# Editing an antibody Fv against bacterial RNA-binding protein S4

The target is bacterial RNA-binding protein S4: MEIIEFELKDEYIELNKLLKFTGVCDTGGDAKMSIDQGLVKYNNQVETQRRKKVRKGDTIQFQQYQIEIR

The starting Fv, numbered sequentially along each chain: VH: EVQLVESGGGLVQPGGSLRLSCAASGFPFGFNKMNWVRQAPGKGLEWVGEIKLKVFGYTTHYAESVKGRFTISRDDSKNSLYLQMNSLKTEDTAVYYCARLGSGPGASTSDDQFKAPWGQGTTVTVSS VL: DIVMTQTPLSLSVTPGQPASISCKSSQSVVDDQGFTYLNWVLQKPGQSPQRLIYEVSNRASGVPDRFSGSGSGTDFTLKISRVEAEDVGVYYCMQTLSLTTFGQGTKLEIK

The two are predicted to dock like this:
Amino acid sequence: MEIIEFELKDEYIELNKLLKFTGVCDTGGDAKMSIDQGLVKYNNQVETQRRKKVRKGDTIQFQQYQIEIR
Amino acid sequence: EVQLVESGGGLVQPGGSLRLSCAASGFPFGFNKMNWVRQAPGKGLEWVGEIKLKVFGYTTHYAESVKGRFTISRDDSKNSLYLQMNSLKTEDTAVYYCARLGSGPGASTSDDQFKAPWGQGTTVTVSS
Amino acid sequence: DIVMTQTPLSLSVTPGQPASISCKSSQSVVDDQGFTYLNWVLQKPGQSPQRLIYEVSNRASGVPDRFSGSGSGTDFTLKISRVEAEDVGVYYCMQTLSLTTFGQGTKLEIK
């Protein structure tokens, strides 16, 4: 599991945008498809809401990556 | 250290075939969309095609100039990208690069992974 | 295909002076989530291409802050505030929204 630390400058970031912004997905379409297919975990639970609000202290898992929000 | 090393270039006659390889190291190859890009002598960069991840069915896309003649494949267990070139034409003469063209993980951080390189290229010459 | 058009195709600059390169796309390179898939690549003489700017305005690691990118929609600009001798090479804009296409390249020379 490769750890990516993401510094959140706003109150939250939407999950689909986070996946594209961090580069774990190449495009917004890939991010949306990955979430829709249940490939993404939000705080250890599968998340299917594309626009899930992600905040400081949350953890996102996709493929080999774990994104820690700080 | 992230590296991409192309091989398999050479001299081939029009109508011939050639298979290029790209060996990747230093990044999680299987989790990255990969590309072939070429540059004819004295010309600009031309995208050849892409291949997506296993989770996206290894879907490929090609530039119109090579569609039907070139096939991109990958072997994630060997961290390798391939370009099968058939029915070669003189206009296919170029240096061929493999590349990761996306932003990559951690675009908002200072991780070296975001310096995903282009390879050094391998030269294909198609002439009688 | 999205056609990327660069102007000028050649630029000769006195060291220390600014330079500006325009890139226009035939279609919007912005997706339905607001991401803009416009990048700049530099190929120095005798070298492989290298990433310079990603997503319009973000400098790749190790790229000096004299390089800046801007623009939106279909119109984009790369600026170098003070050109140095090491900046010579060919600059390409590149879009990755729909397939990948490159501009024709802009050759930067020192005069």
């Amino acid at each position: 599991m490769e750890i990516i630390e993401f510094e959140l400058k706003d109150e939250y970031i939407e999950l689909n945008k986070l996946l594209k912004f961090t580069g774990v997905c190449d495009t917004g379409g890939d991010a949306k498809m990955s979430i829709d297919q249940g490939l993404v975990k939000y705080n250890n639970q599968v998340e299917t809401q594309r626009r899930k609000k992600v905040r400081k202290g949350d953890t996102i898992q996709f493929q080999q990556y774990q994104i820690e929000i700080r | 250290e992230v590296q991409l090393v192309e091989s398999g270039g050479g001299l081939v006659q029009p109508g011939g075939s050639l298979r290029l390889s790209c060996a990747a190291s230093g990044f999680p190859f299987g989790f990255n969309k990969m590309n072939w890009v070429r540059q004819a002598p004295g010309k600009g960069l031309e995208w050849v095609g892409e291949i997506k991840l296993k989770v996206f069915g290894y879907t490929t896309h090609y530039a119109e100039s090579v569609k039907g003649r070139f096939t991109i494949s990958r072997d994630d267990s060997k961290n390798s990208l391939y370009l099968q070139m058939n029915s070669l034409k003189t206009e296919d003469t170029a240096v061929y690069y493999c590349a990761r063209l996306g932003s990559g993980p951690g675009a908002s951080t200072s991780d070296d992974q975001f310096k995903a390189p282009w390879g050094q290229g391998t030269t294909v010459t198609v002439s009688s | 295909d999205i056609v990327m058009t660069q102007t000028p195709l050649s630029l000769s600059v006195t060291p220390g002076q600014p330079a500006s390169i325009s890139c226009k796309s035939s279609q919007s390179v912005v997706d339905d989530q607001g991401f803009t898939y416009l990048n700049w690549v530099l190929q120095k003489p005798g070298q492989s291409p290298q990433r310079l700017i990603y997503e319009v305005s973000n400098r790749a690691s190790g790229v000096p802050d004299r390089f800046s990118g801007s623009g939106s929609g279909t119109d984009f600009t790369l600026k170098i505030s003070r050109v140095e001798a090491e900046d010579v090479g060919v600059y390409y804009c590149m879009q990755t929204l729909s397939l990948t296409t490159f501009g024709q390249g802009t050759k930067l020379e020192i005069k």

None of these binders has been made or tested, so all structures and binding effects are predictions.

## 1. Heavy A107F

Heavy Ala107, in CDR-H3, has no consistent contact with the target. Replacing it with phenylalanine leaves predicted affinity about the same, so the starting design remains the current lead. The new ring lies against target Ile4, Thr22, Gly23 and Tyr65. This partly nonpolar patch is within reach, but covering it apparently isn't enough in itself.

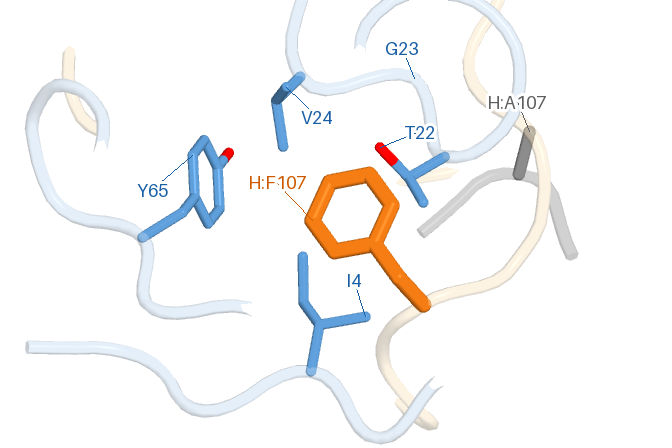
Heavy A107F, with the old side chain in gray overlaid on the new pose, the new one in orange, and target Ile4, Thr22, Gly23, Val24 and Tyr65 in blue. Dashes in these pictures mark polar contacts in a single prediction; the text counts only contacts that most of the models share.

## 2. Light Y37F

This edit removes the hydroxyl from light Tyr37, a CDR-L1 residue that rests on target Lys20 and Thr27 and hydrogen-bonds to the backbone of target Gly28. The mutant is predicted to bind worse, and tyrosine stays. Its pose is too uncertain to read contacts from, but phenylalanine cannot make that hydrogen bond, which is the likely cost.

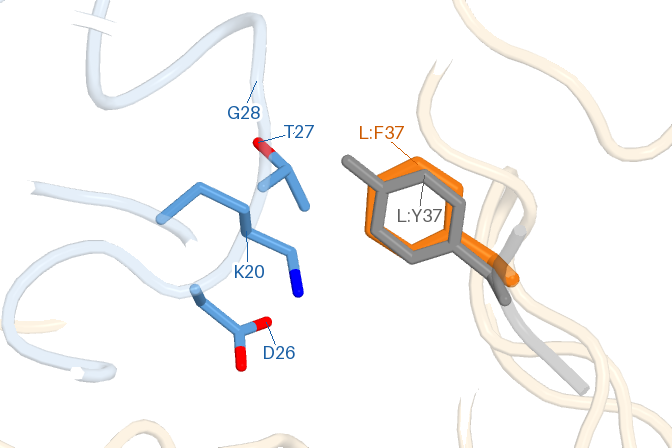
Light Y37F beside target Lys20, Asp26, Thr27 and Gly28.

## 3. Heavy F114S

Heavy Phe114 in CDR-H3, which makes no lasting target contact, becomes serine. Predicted binding is essentially unchanged, and the edit is not kept. Serine doesn't engage the target either, which probably explains why losing a whole ring matters so little.

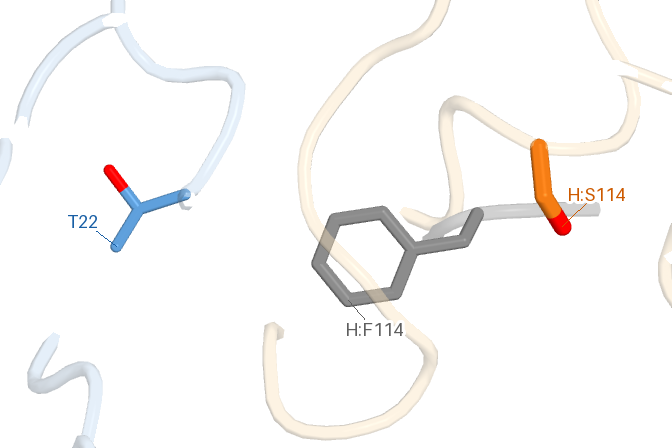
Heavy F114S with target Thr22.

## 4. Heavy G104L

Leucine replaces heavy Gly104, a CDR-H3 residue that only grazes target Thr22 and Gly23. Predicted affinity hardly moves, so the current lead stands. Despite its size, leucine brushes the same residues just as lightly, suggesting that the extra bulk is tolerated but finds nothing to fill.

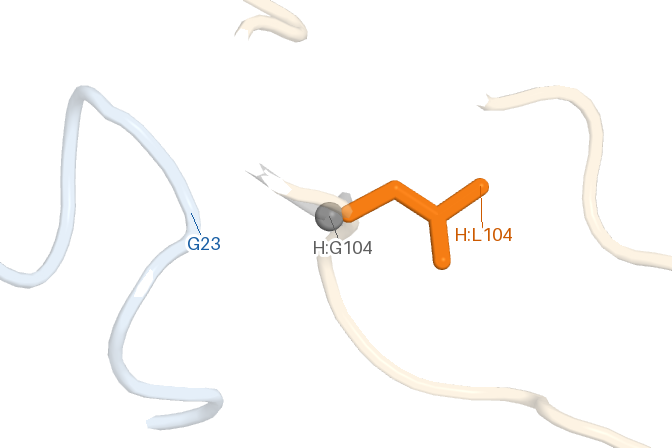
Heavy G104L near target Gly23.

## 5. Heavy P28L

Heavy Pro28 in CDR-H1 sits against target Gln64. Changing it to leucine is predicted to weaken binding, and proline is retained. The mutant can't be placed reliably, so its contacts offer no explanation. One possibility is that proline's restricted backbone helps hold the loop in shape.

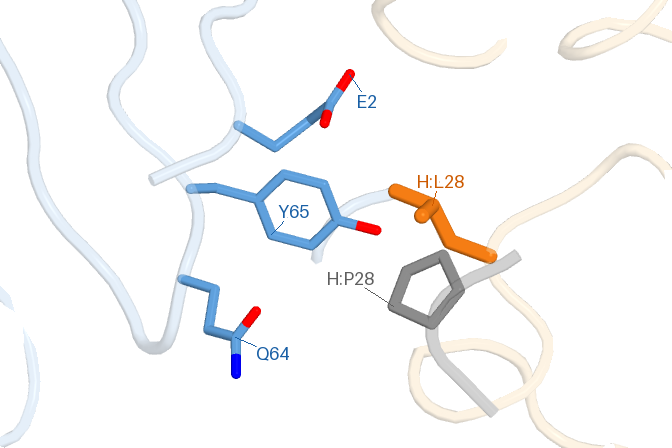
Heavy P28L with target Glu2, Gln64 and Tyr65.

## 6. Light D31N

Light Asp31 in CDR-L1, in marginal contact with target Gly28, becomes asparagine. Predicted affinity decreases, and the edit is dropped. There is no dependable pose for the mutant, and the faint original contact doesn't account for the loss. Since the two side chains are similar in size, the charge or hydrogen-bonding pattern of aspartate may matter to the loop.

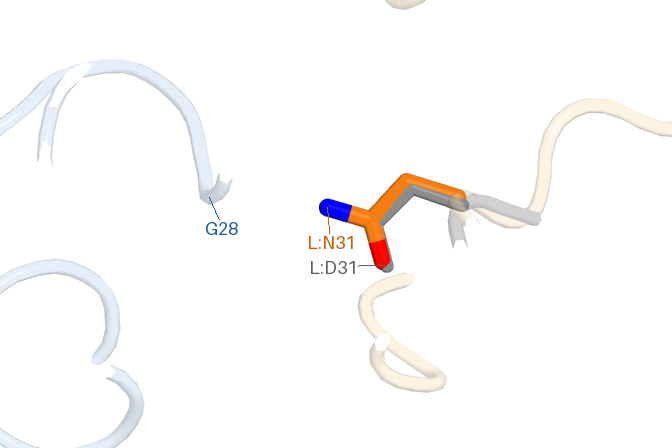
Light D31N overlaid on the earlier design's pose, near target Gly28.

## 7. Heavy F31Y and light Q33L

Heavy Phe31 in CDR-H1, which lies against target Gln63 and Gln64, becomes tyrosine. In the same mutant, light Gln33 in CDR-L1, which skims target Asn16, Lys17, Gly28 and Lys32, becomes leucine. Predicted affinity increases greatly, and both edits enter the current lead.

Heavy Tyr31 keeps the same glutamine contacts, while light Leu33 settles against target Asn16, Lys17 and Lys32. Lysine has a long hydrocarbon stem beneath its charge, so a leucine can pack well on an apparently polar surface. That is a plausible source of the gain, but this mutant can't separate the two edits.

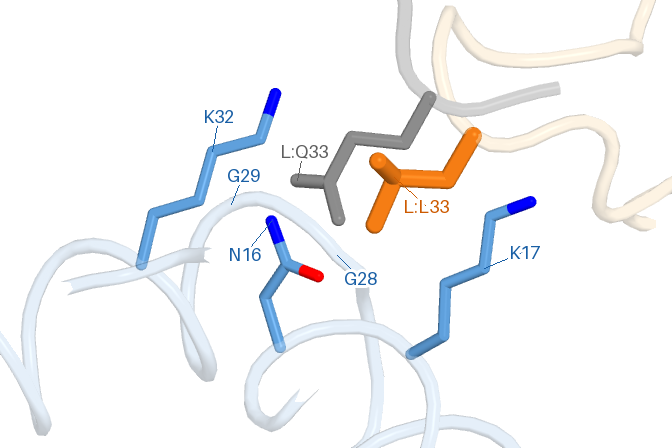
Light Q33L among target Asn16, Lys17, Gly28, Gly29 and Lys32.

## 8. Heavy Y31H

The newly installed heavy Tyr31, resting on target Gln63 and Gln64, is changed to histidine. The mutant is predicted to bind about as well as the current lead, which keeps tyrosine. Histidine preserves the packing and adds a hydrogen bond to target Gln64. That bond may merely replace one to water, leaving either ring to do much the same job.

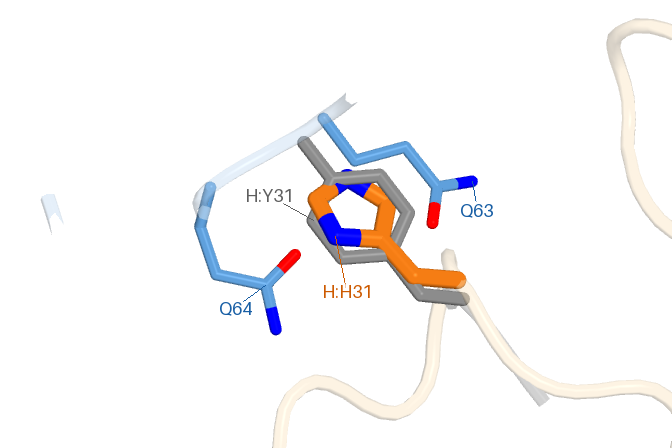
Heavy Y31H beside target Gln63 and Gln64.

## 9. Heavy A107P

In the current lead, heavy Ala107 just brushes target Phe21. Proline here is predicted to strengthen binding, and the edit is carried forward. Heavy Pro107 fits against target Ile4, Gly23, Val24 and Tyr65, and neighboring heavy Ser108 gains a hydrogen bond to target Glu2.

Phenylalanine reaches much of the same patch in mutant 1 without benefit, although in an earlier background. Proline's advantage may therefore lie in its compact shape and stiff backbone, which could position this stretch of CDR-H3 against the target.

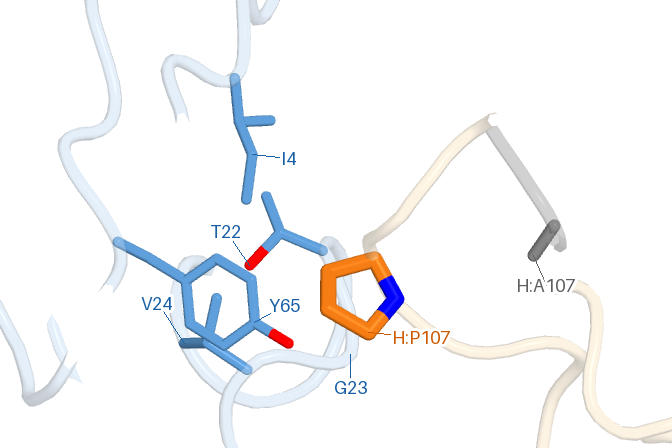
Heavy A107P, with the old binder overlaid on the new pose, beside target Ile4, Thr22, Gly23, Val24 and Tyr65.

## 10. Light L33I

Light Leu33, packed against target Asn16, Lys17 and Lys32, is swapped for its isomer isoleucine. Predicted affinity decreases sharply, so leucine stays. Isoleucine still meets target Asn16 and Lys17 and picks up Lys20 and Gly28, but it leaves Lys32. With hydrophobicity nearly unchanged, shape is the likely issue: branching next to the backbone may put the bulk in a less useful place.

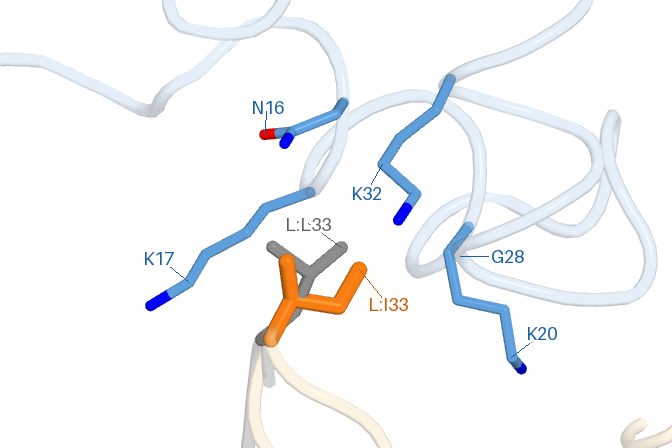
Light L33I with target Asn16, Lys17, Lys20, Gly28 and Lys32.

## 11. Light E55F

Light Glu55 in CDR-L2 forms a salt bridge with target Lys20. With phenylalanine in its place, the Fv is predicted to bind far worse, and the edit is discarded. The ring leans on target Lys20, but the salt bridge is gone, and heavy Pro107 also loses touch with target Ile4. That lysine is already flanked by light Phe35 and Tyr37, so another ring probably encloses its charge while removing its partner.

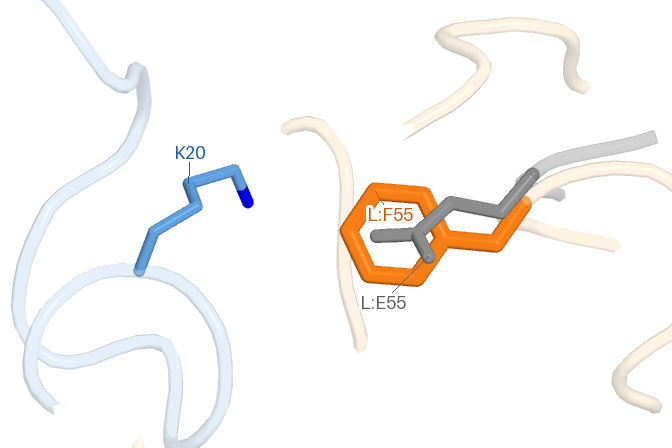
Light E55F next to target Lys20.

## 12. Heavy T109K

Heavy Thr109 in CDR-H3, which has only a glancing contact with target Glu2, becomes lysine. Predicted affinity increases, making this mutant the current lead.

The lysine itself holds no steady contact with the target. Elsewhere, heavy Arg100 gains a salt bridge to target Asp26, and heavy Lys115 gains a hydrogen bond to the backbone of target Gly23. Against that, heavy Asp111 comes close to the like-charged target Glu2, and heavy Phe56 leaves target Asp30. The benefit seems indirect, perhaps a repositioning of CDR-H3 whose new polar contacts outweigh those costs.

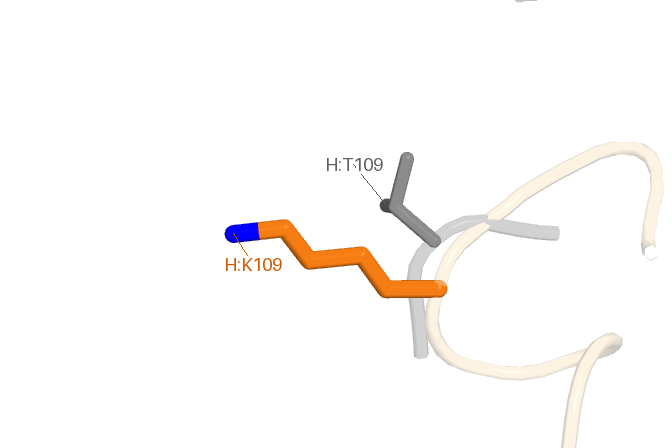
Heavy T109K, with no target residue close enough to draw.

## 13. Heavy S108N and heavy A116S

Both edits lie in CDR-H3, where heavy Ser108 hydrogen-bonds to target Glu2 and heavy Ala116 has no regular target contact. Together they are predicted to weaken binding, and neither is kept.

Heavy Asn108 still bonds to target Glu2, and heavy Ser116 stays unengaged. However, the hydrogen bonds from heavy Asp111 to target Tyr65 and from heavy Lys115 to target Gly23 disappear. Those losses may outweigh the accompanying gains: heavy Phe56 returns to target Asp30, light Leu33 regains contact with target Lys17, and heavy Asp111 moves away from target Glu2. Neither edit can be blamed alone.

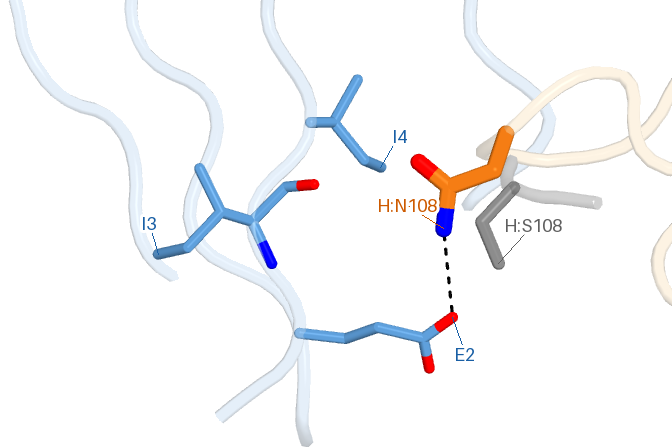
Heavy S108N beside target Glu2, Ile3 and Ile4.

## 14. Heavy S110E

Glutamate replaces heavy Ser110, a CDR-H3 residue that lightly touches target Glu2. The mutant is predicted to bind worse, so serine remains. Glutamate finds no stable partner on the target, and the salt bridge between heavy Arg100 and target Asp26 is lost, though heavy Phe56 recovers its contact with target Asp30. Extra negative charge beside heavy Asp111, in a loop passing target Glu2, may shift CDR-H3 unfavorably.

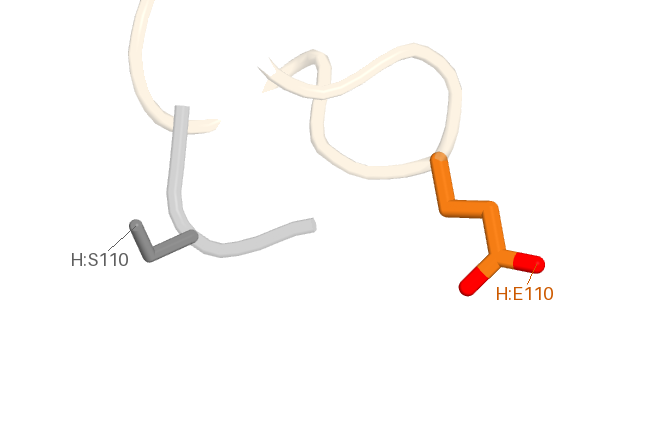
Heavy S110E, with the old binder overlaid on the new pose and no target residue near enough to show.

## 15. Light L33Y

Light Leu33, which now rests on target Asn16 and Lys32, becomes tyrosine. A large decrease in predicted affinity follows, and the current lead keeps leucine.

Tyrosine contacts target Asn16 and Gly28 but, like isoleucine, misses Lys32. The links from heavy Arg100 to target Asp26 and from heavy Lys115 to target Gly23 also vanish, although heavy Asp111 no longer crowds target Glu2. The site seems to suit leucine's particular shape, and the larger ring may disturb how the whole Fv sits.

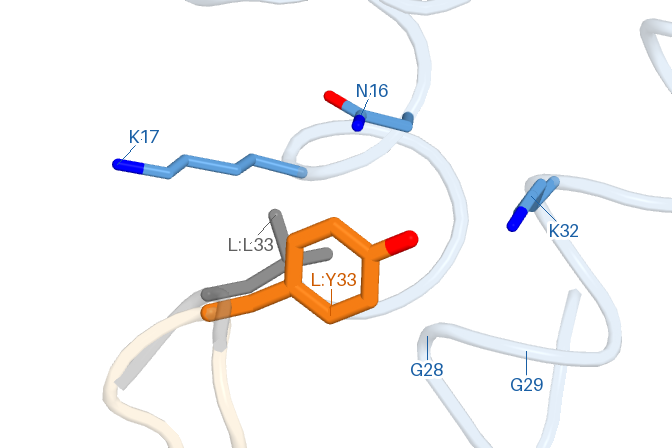
Light L33Y among target Asn16, Lys17, Gly28, Gly29 and Lys32.

## 16. Heavy Q113L

Heavy Gln113 in CDR-H3 has no persistent contact with the target. Leucine here makes no appreciable difference to predicted binding and is not adopted. It doesn't engage the target either, so the added hydrophobicity presumably goes unused.

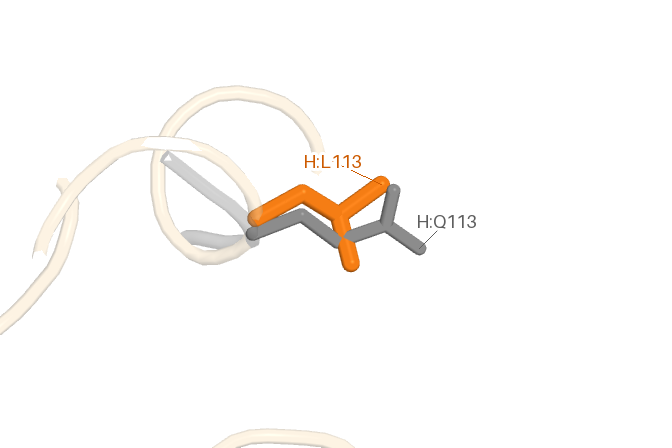
Heavy Q113L, with no target residue within drawing range.

## 17. Heavy N32H

Heavy Asn32 in CDR-H1, which lacks a settled target contact, becomes histidine. Predicted affinity stays about level, and the current lead is unchanged. Histidine just reaches target Asp26, probably too loosely to contribute.

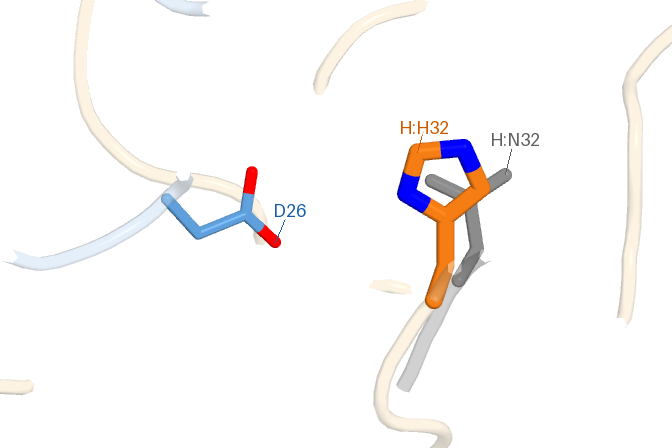
Heavy N32H near target Asp26.

## The best design

The best design is mutant 12, which carries heavy F31Y, A107P and T109K together with light Q33L. It is predicted to bind far better than the starting Fv, and its interface is modelled with confidence.

Its sequence: VH: EVQLVESGGGLVQPGGSLRLSCAASGFPFGYNKMNWVRQAPGKGLEWVGEIKLKVFGYTTHYAESVKGRFTISRDDSKNSLYLQMNSLKTEDTAVYYCARLGSGPGPSKSDDQFKAPWGQGTTVTVSS VL: DIVMTQTPLSLSVTPGQPASISCKSSQSVVDDLGFTYLNWVLQKPGQSPQRLIYEVSNRASGVPDRFSGSGSGTDFTLKISRVEAEDVGVYYCMQTLSLTTFGQGTKLEIK

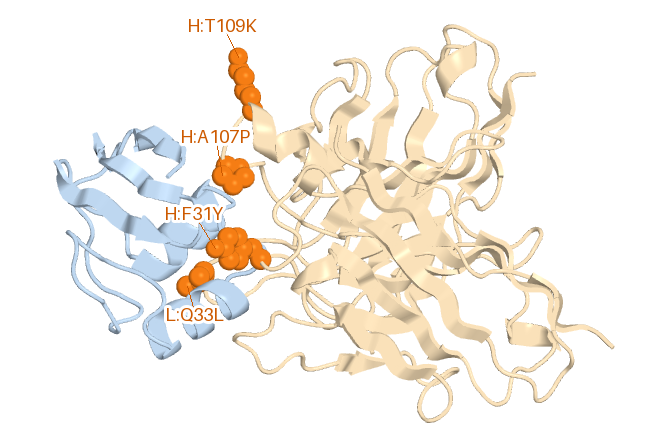
The whole final complex, with the target in pale blue, the binder in pale orange and the side chains that differ from the start as orange spheres.

## What this target wants from a binder

On the light chain, the predictions favor matching the target's lysines with both charge and well-fitted packing. Light Glu55 pairs with target Lys20, and light Asp32 with target Lys32. Light position 33 does best with leucine, lying against target Asn16 and Lys32, and light position 37 with tyrosine, whose hydroxyl can reach the backbone of target Gly28. Light Phe35 covers target Lys17, Lys20 and Phe21, though neither it nor light Asp32 is probed by an edit.

On the heavy chain, the predictions favor proline at 107, against target Ile4, Gly23, Val24 and Tyr65, and lysine at 109, apparently for indirect reasons. Polar contacts surround them: heavy Arg100 and Lys115 pair with target Asp26, while heavy Ser108, Asp111 and Lys115 hydrogen-bond to target Glu2, Tyr65 and Gly23, respectively. Heavy position 31 accepts tyrosine or histidine against target Gln63. The unedited heavy Val55 and Phe56 supply nonpolar packing around target Met33, Gln37 and Leu39.

The predictions argue most strongly against isoleucine or tyrosine at light 33 and against trading the light Glu55 salt bridge for a phenyl ring. They also disfavor glutamate at heavy 110, the paired heavy S108N and A116S edits and, for less clear reasons, heavy P28L and light D31N. Edits at heavy 32, 104, 113 and 114 change little, and an added contact alone is no assurance of higher predicted affinity.